A phenylalanine on a loop near the target's N-terminus marks one edge of this site, which continues across a largely nonpolar helical surface bordered by acidic side chains. The target is a DUF4259 domain-containing protein from Embleya, possibly just one domain of it, and the binder is a 90-residue minibinder with two helices. All structures and binding effects here are computed, and none is measured.

Target: MGSWGVGPFDNDMATDFVRDLDNSPGSERIVMIERALEASADPSEGFLDHDEAAVAVAAAAIIAASLPGGTPFQVAFEPGSLTGEGLESIPTTVPQLAARALERVIAEDSELDTLWAETNEHEAWRTSVRMLRDSLTEAANEGA

Starting binder: HHAEELEEEERELEAKIARMKEMIEEQHEEVEEAMEEYEKAAAEAEEEEDEEEARRKKAALINAIAALVILMTLLIVLIARLRRRRRAAQ

Computed backbone of the complex, before any changes:
Amino acid sequence: MGSWGVGPFDNDMATDFVRDLDNSPGSERIVMIERALEASADPSEGFLDHDEAAVAVAAAAIIAASLPGGTPFQVAFEPGSLTGEGLESIPTTVPQLAARALERVIAEDSELDTLWAETNEHEAWRTSVRMLRDSLTEAANEGA
Amino acid sequence: HHAEELEEEERELEAKIARMKEMIEEQHEEVEEAMEEYEKAAAEAEEEEDEEEARRKKAALINAIAALVILMTLLIVLIARLRRRRRAAQ
């Protein structure tokens, strides 16, 4: 067995988003994250496809990891994980937006949630997403 | 030649799914450990001592949960992709 092919995330929209973020100047990172979260959080957009949801999940996870006391996030990505540049001072509106985006990710019109509904792990997945959402809501309230 | 490429792509996707399931099992263990450490630190902080350790353990728990959510998201997308390829091959 060779040592080739350690990238289970090739051709994945969420992985591509994080890669693009890491390659961007720190000054652009909050805006990129806000756009990804807004794509998911806006209820007037209707159906949320699984690629948009996956990108929103990645963006929300990065914000949660960037809050005070957090550590750089590495689980889904290659060496060169985000350094936190540009994320040192996150406006309190951003955790609020991330929490709203995660609510859409587990809503009825979410393709990602529908995929999980086909499994016996749907409630476990929703529970994990809600825990992440609650951490973001708590952070937003503390910064107010 | 074309058939060989499709078989290799399916094997690679199945291998990615297997590796992700293993990573998810390990991440579940990390979440459980981080939760236990946070609960212990939180109980000790209630005794009017340093709350800093409880805050650090809470941040670690949140990071572990975030990692789990991302891994699960990527897994279900890969499974959906594999299901599509198998239906197209029938």

The binder's second helix makes most of the starting contacts, running from the target's Gly69 and Glu138 to its Leu115 and Glu118, while the first helix rests against the target's Pro8 and Phe9. Each mutant is built on and compared with the working design, the best so far. Edited residues are always the binder's, and the residues they contact are the target's.

The first mutant is p.Asn63Gln, in the second helix, where the asparagine lies against Ala65 and hydrogen-bonds to the backbone and side chain of Thr71. Upon this edit, the complex is predicted to form about as readily. Glutamine bonds to the backbones of Ala65 and Thr71 and reaches Phe73, so the longer amide seems to do an equivalent job. Asparagine stays.

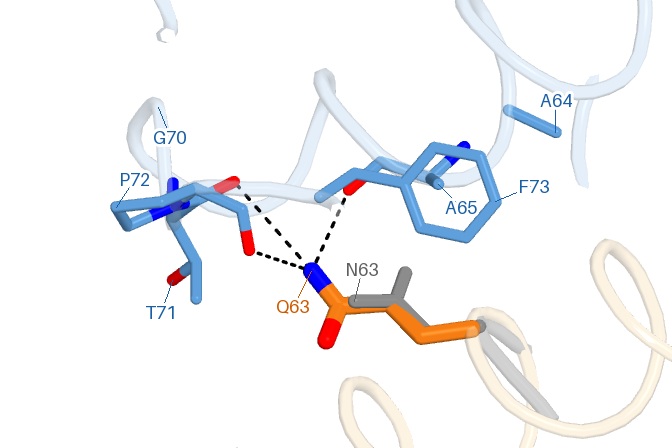
Close-up of p.Asn63Gln near the target's Ala65, Thr71 and Phe73, with the old side chain in gray, the new one in orange and target residues in blue. Only one of the repeated predictions is pictured each time, with dashes for its possible hydrogen bonds; some don't hold up in repeat predictions, and the text doesn't count them.

Toward the end of that helix, p.Arg84Trp replaces an arginine that only grazes His50. Predicted binding is flat against the working design. The tryptophan finds no lasting partner, suggesting that this position lies beyond the useful surface, and the edit is dropped.

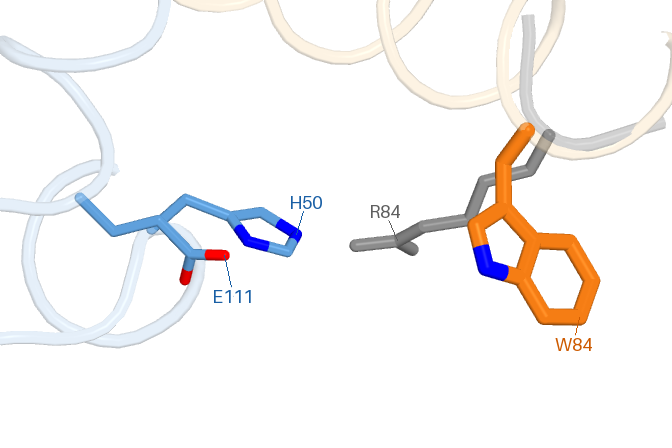
The edit p.Arg84Trp with the target's His50 and Glu111.

The edit p.Ile76Met changes a second-helix residue nestled against Leu112, Leu115 and Trp116. Compared with the working design, it is predicted to enhance affinity. Methionine has the same partners, and the binder's Ala80 even loses touch with Leu115, so contacts alone do not explain the gain. A flexible, unbranched chain may fit this nonpolar patch more comfortably. Met76 joins the working design.

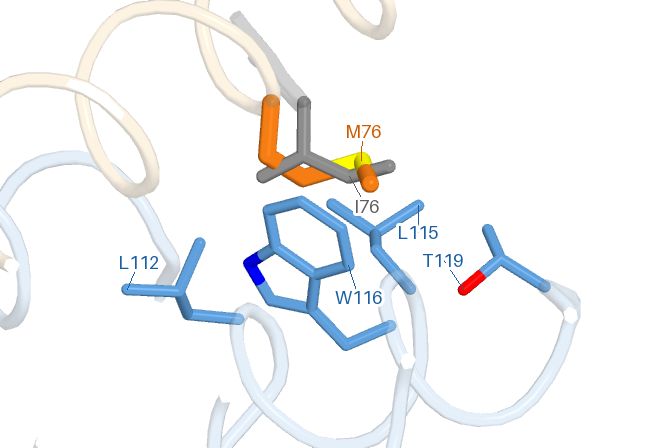
The edit p.Ile76Met beside the target's Leu112, Leu115 and Trp116.

With p.Asn63Ala, the amide that hydrogen-bonds to Thr71 gives way to a methyl group. The way I read the prediction, this is a loss for binding. Alanine keeps no steady hold on the target. Since glutamine is tolerated, the ability to bond to this loop probably matters more than exact length. Asn63 remains.

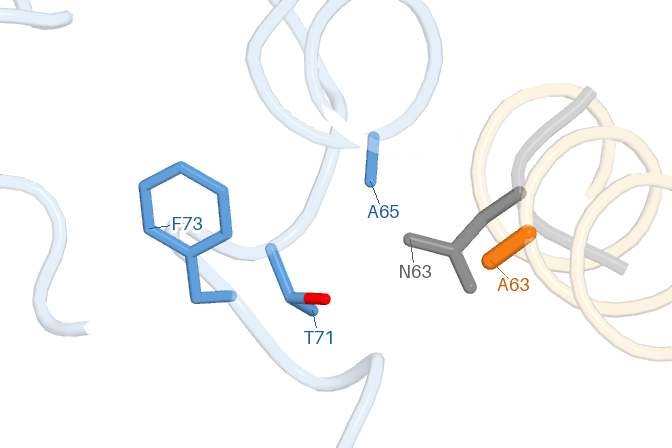
The edit p.Asn63Ala with the target's Ala65, Thr71 and Phe73.

One mutant combines p.His28Arg, p.Ile62Thr and p.Ile70Val. His28, in the first helix, has no regular partner; in the second, Ile62 touches Ala64 and Ser135, and Ile70 touches Ala61, Phe73 and Phe77. In this model, the set appears to leave the binder better at binding. Arg28 forms a salt bridge with Glu121, Thr62 hydrogen-bonds to Ser135, and Val70 now meets Leu82. The binder's Met20 and Met23 also reach the target's Phe77 and Ala76, respectively. Pairing polar groups at the rim plausibly helps, but no edit can be credited individually. All three are kept.

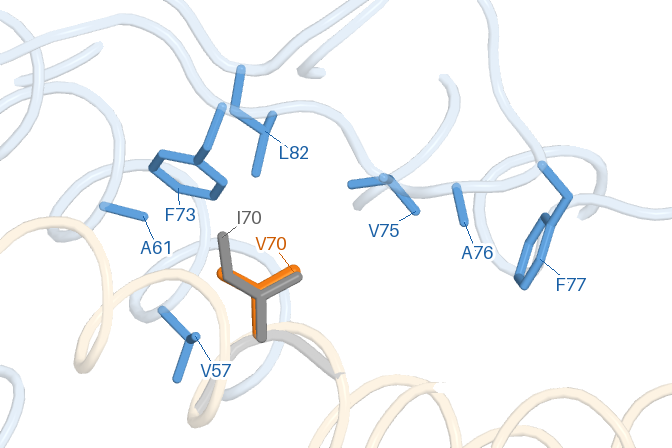
The edit p.Ile70Val among the target's Ala61, Phe73, Phe77 and Leu82.

In the first helix, p.Glu12Gln neutralizes a residue with no consistent target contact. The modelled complex forms about as readily upon this change. Glutamine is equally uninvolved, so the charge here seems to matter little, and Glu12 stays.

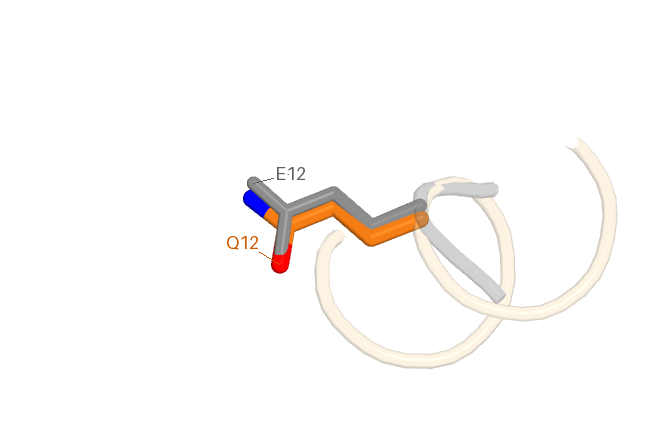
The edit p.Glu12Gln, with no target residue close enough to draw.

Early in the second helix, p.Ala59Leu enlarges a residue resting on Gly69. The computed result is binding level with the working design. Leucine adds Leu67 and the binder's Val70 picks up Phe77, but its Met20, Met23 and Ala66 each lose a contact. These changes may cancel out, and alanine is retained.

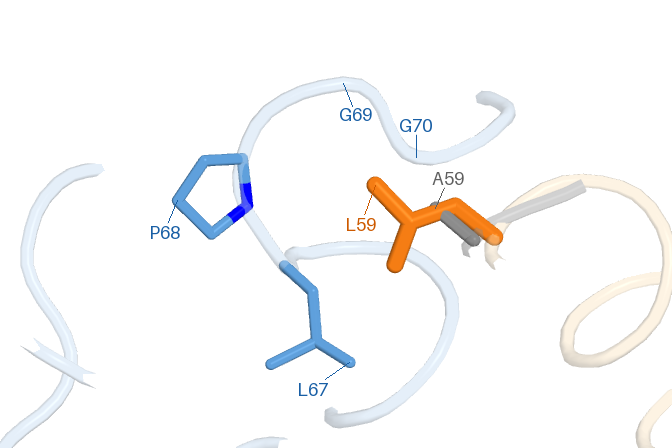
The edit p.Ala59Leu beside the target's Leu67 and Gly69.

The next mutant carries p.Lys16Gln, p.Val69Met and p.Met76Ile. Lys16, in the first helix, has no stable contact at this stage. Val69, in the second, sits among Val57, Trp125, Ser128, Val129 and Leu132, and Met76 covers Leu112, Leu115 and Trp116. Relative to the working design, the combination is predicted to reduce affinity. Gln16 touches Pro8, Met69 keeps the valine's neighbors, and Ile76 lets go of Leu112. Undoing the earlier gain at 76 is a likely cause, though Met69 could also be crowded. None is kept.

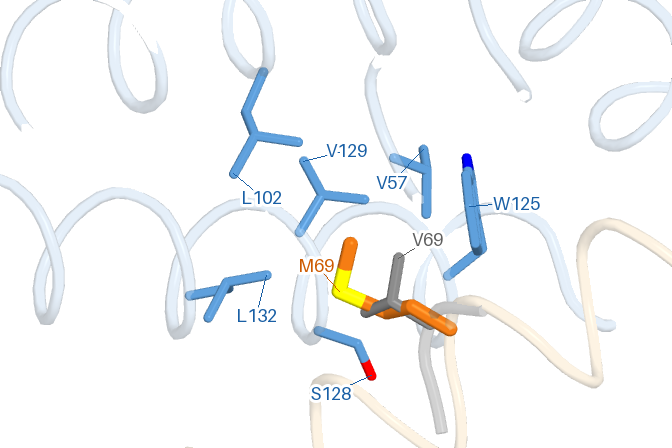
The edit p.Val69Met among the target's Val57, Trp125, Val129 and Leu132.

Along the second helix come p.Leu74Phe, p.Ala80Tyr and p.Arg81Pro. Leu74 has no dependable partner, Ala80 rests on His50, and Arg81 brushes Asn11 and Asp12. As I see it, the prediction is a large loss for binding. Phe74 reaches Phe9, Ala14 and Phe77, and Tyr80 touches His50 and Leu115 and hydrogen-bonds to Glu111, but Pro81 engages nothing and the binder shifts on the target. Proline lacks the backbone hydrogen a helix needs, making it a suspect, although the new rings may also displace the binder. The set is discarded.

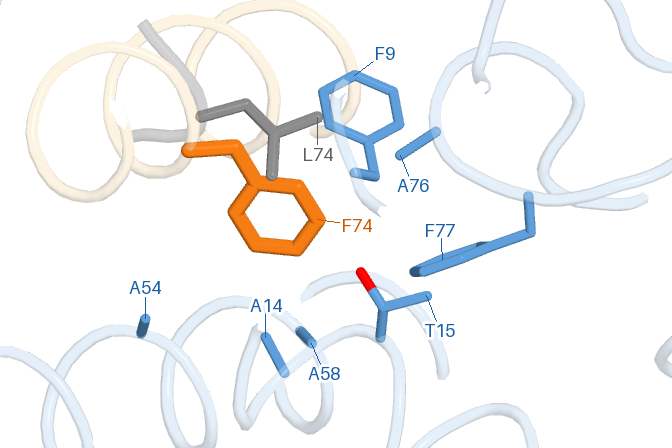
The edit p.Leu74Phe with the target's Phe9, Ala14 and Phe77.

The same helix receives p.Leu75Val, p.Leu78Tyr and p.Arg83Lys. Leu75 skims Trp116, Leu78 has no steady contact, and Arg83 forms a salt bridge with Glu118. The modelled binder appears worse at binding the target. Yet Val75 meets Trp116, Lys83 keeps the bridge, and Tyr78 hydrogen-bonds to Asp12 and the backbones of Pro8 and Asp10. The binder's Ala66 loses Phe73, but the contacts offer no clear explanation. Valine's weaker helix preference might contribute. These edits are left behind.

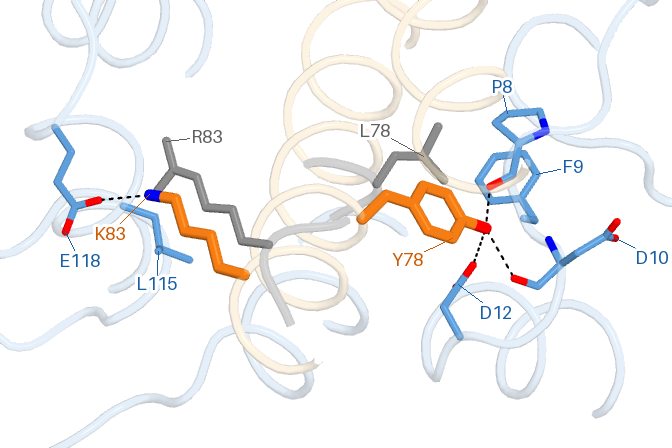
The edits p.Leu78Tyr and p.Arg83Lys with the target's Pro8, Asp10, Asp12 and Glu118.

The edit p.Ile65Thr puts a hydroxyl where the second helix leans on Met131 and Leu132. Upon this edit, the complex is expected to form about as readily. Threonine, branched like isoleucine, keeps both partners, so the spot apparently tolerates some polarity. Ile65 stays.

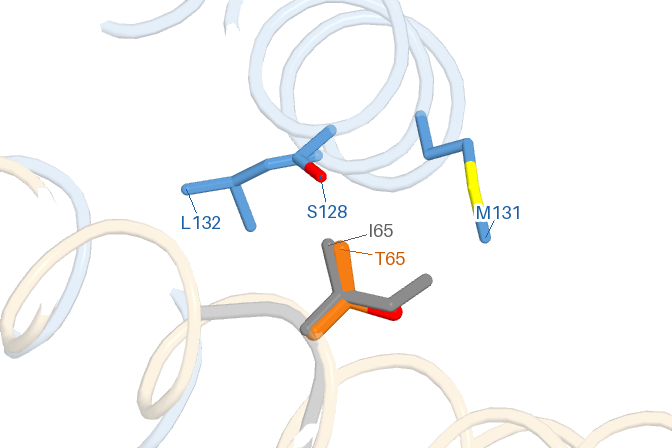
The edit p.Ile65Thr against the target's Met131 and Leu132.

Another mutant joins p.Ala59Leu, p.Ile65Gln and p.Met76Leu, at residues touching, respectively, Gly69, the Met131 and Leu132 pair, and the patch of Leu112, Leu115 and Trp116. Predicted binding is down against the working design. Leu59 again adds Leu67, Gln65 loses Leu132, and Leu76 keeps the methionine's partners. Because p.Ala59Leu is neutral alone, the cost probably lies at 65 or 76. None carries forward.

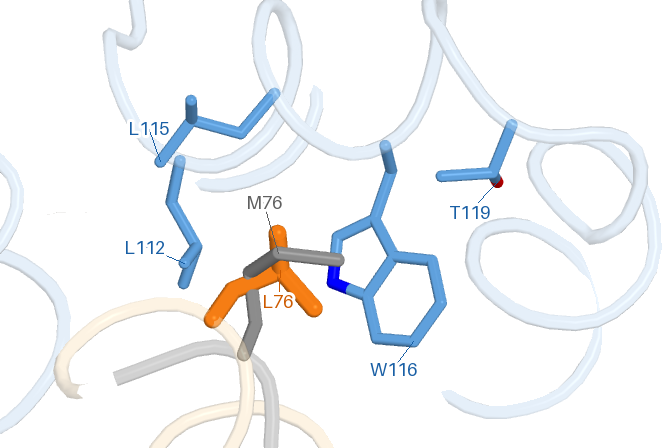
The edit p.Met76Leu with the target's Leu112, Leu115 and Trp116.

Back in the first helix, p.Lys16Arg exchanges a lysine without a steady partner for another positive residue. This is predicted to preserve the working design's affinity. Arginine also fails to settle on the target, which fits the unchanged result, and lysine is retained.

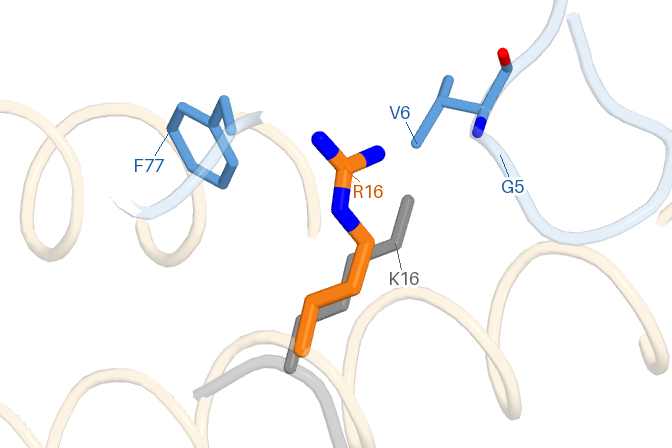
The edit p.Lys16Arg near the target's Gly5, Val6 and Phe77.

The edits p.Arg11Glu, p.Asn63Ala and p.Ile65Val come together. Arg11, in the first helix, makes no regular contact, Asn63 bonds to the Thr71 backbone, and Ile65 lies on Met131 and Leu132. To my eye, the computed outcome is a loss for binding. Glu11 stays clear, Val65 keeps both partners, and Ala63 touches Thr71 and Phe73 without bonding, while the binder's Ala59 leaves Gly69. The missing hydrogen bond is the likeliest cause, given the earlier alanine result. The working design stands.

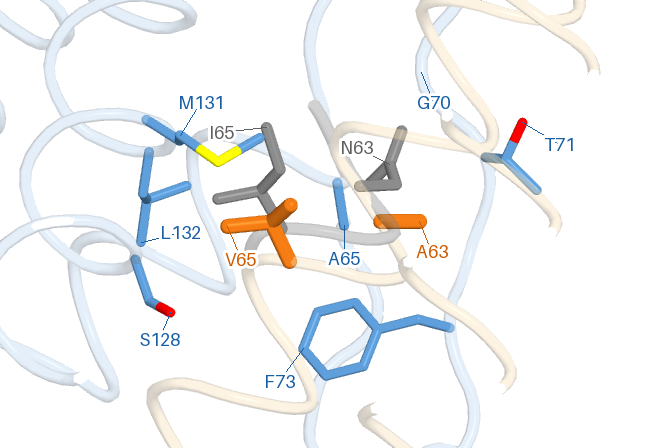
The edits p.Asn63Ala and p.Ile65Val with the target's Thr71, Phe73, Met131 and Leu132.

On its own, p.Met76Leu replaces the methionine lying against Leu112, Leu115 and Trp116. In this model, it appears to leave the binder worse at binding. Leucine touches the same residues, while contacts shuffle around the binder's first helix and Val70. With isoleucine also behind methionine, branching seems a poor match for this patch. Met76 stays.

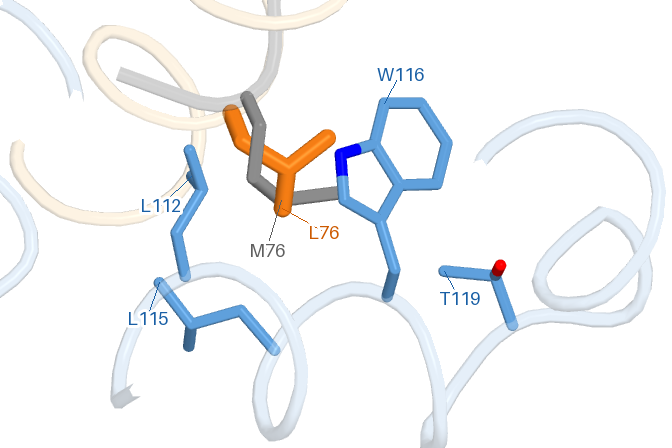
The edit p.Met76Leu beside the target's Leu112, Leu115 and Trp116.

A further mutant has p.Met23Glu, p.Met76Leu and p.Arg81Lys. Met23, in the first helix, rests on the target's Ala76 and Phe77, Met76 occupies its usual patch, and Arg81 just reaches Asn11 and Asp12. Upon these edits, the complex is predicted to form less readily. Glu23 loses its contacts, Leu76 keeps its own, and Lys81 bonds to the Pro8 backbone. Leu76 could account for the decline, and a charge facing nonpolar residues may add to it. All are dropped.

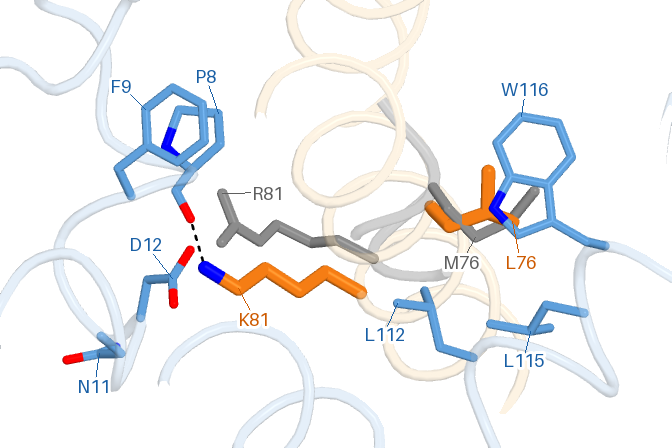
The edits p.Arg81Lys and p.Met76Leu with the target's Pro8, Asn11, Leu115 and Trp116.

The edit p.Asn63Ala returns alone on the current working design, where the asparagine bonds to the Thr71 backbone. Modelled binding is down. Alanine touches Phe73, but a small nonpolar contact apparently cannot replace the hydrogen bond, and asparagine remains.

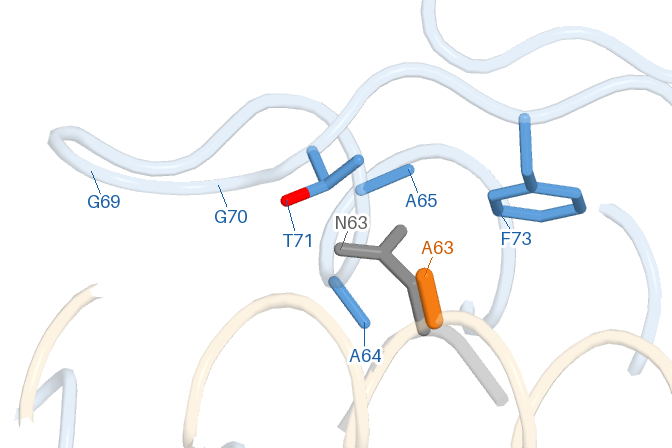
The edit p.Asn63Ala near the target's Thr71 and Phe73.

Spanning the second helix are p.Lys58Pro, p.Leu68Ala and p.Arg83Tyr. Lys58 and Arg83 form salt bridges with Glu138 and Glu118, respectively, and Leu68 grazes Ser128. Compared with the working design, the set is predicted to reduce affinity sharply. None of the new residues holds the target. Losing the charge pairs at both ends, with a proline in the helix besides, plausibly explains this, though the effects cannot be separated. None is adopted.

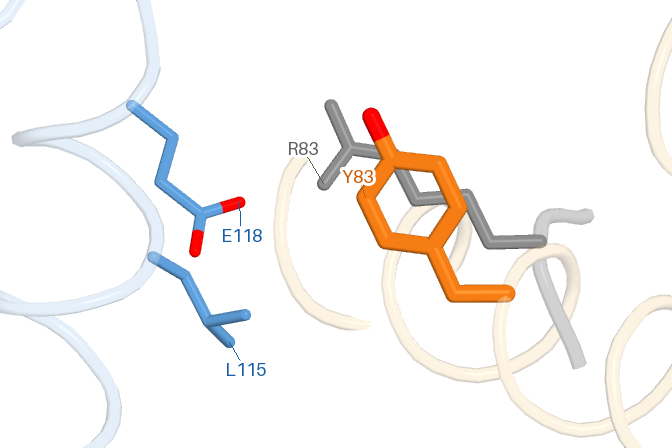
The edit p.Arg83Tyr with the target's Leu115 and Glu118.

The edits p.Lys16Arg, p.Glu47Gly and p.Ala67Trp form one mutant. Neither Lys16 nor Glu47, in the binder's connecting loop, has a steady contact, while Ala67, in the second helix, touches Phe73. My reading of the prediction is a gain for binding. Trp67 spreads across Gly2, Ser3, Trp4, Phe9 and Phe73, Arg16 meets Pro8 and bonds to the Asp10 backbone, and Gly47 remains uninvolved. The binder's Met20 and Met23 move onto Pro8 and Phe9. Since p.Lys16Arg is neutral alone, the large ring among aromatic neighbors is the likeliest contributor, but it is never tested separately. All three are kept.

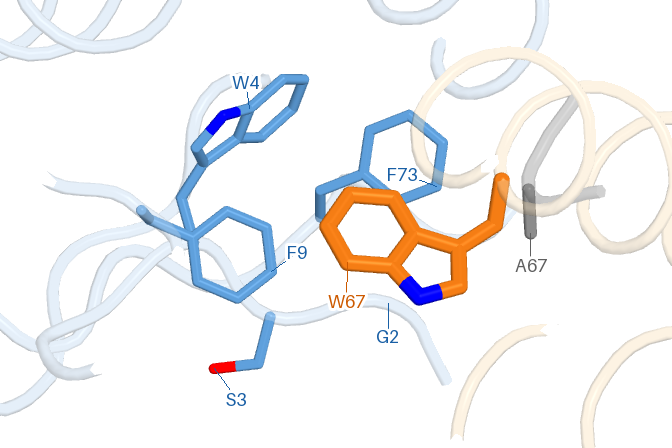
The edit p.Ala67Trp among the target's Gly2, Ser3, Trp4, Phe9 and Phe73.

That mutant is the best design overall, with a confidently modelled interface and far better predicted binding than the start. It carries p.Lys16Arg, p.His28Arg, p.Glu47Gly, p.Ile62Thr, p.Ala67Trp, p.Ile70Val and p.Ile76Met.

Final binder: HHAEELEEEERELEARIARMKEMIEEQREEVEEAMEEYEKAAAEAEGEEDEEEARRKKAALTNAIAWLVVLMTLLMVLIARLRRRRRAAQ

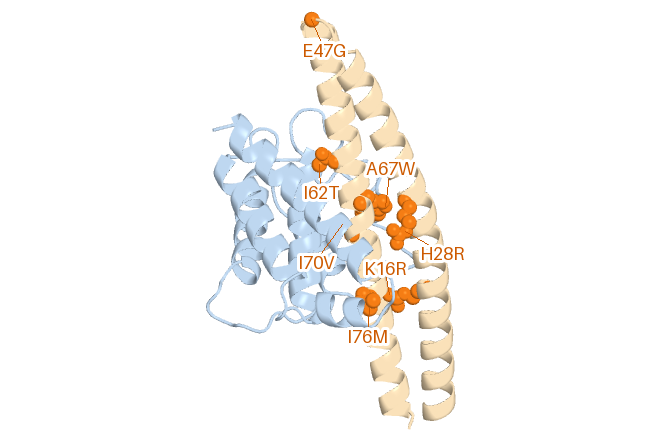
The whole final complex, with the target in pale blue, the binder in pale orange and side chains that differ from the start as orange spheres.

For this target, the predictions favor an unbroken helix with a mostly nonpolar face and well-placed polar groups at its edges. The firmest preferences are methionine at binder position 76, against the target's Leu112, Leu115 and Trp116, and an amide at 63 that can bond to the target's Thr71 backbone. The binder's Val69, Met72 and Thr73 cover the center, around the target's Val57, Trp125 and Leu132.

With support only from combined edits, the predictions also favor tryptophan at 67 against the target's Trp4, Phe9 and Phe73, a hydroxyl at 62 for its Ser135, and positive side chains at 28, 58 and 83 for its Glu121, Glu138 and Glu118. Binder positions 12, 59, 65 and 84 show some latitude. The predictions argue against isoleucine or leucine at 76, alanine at 63 and, less cleanly, proline in the second helix or removal of the outer salt bridges. Added contacts alone are a poor guide, since several mutants gain them without any rise in predicted binding.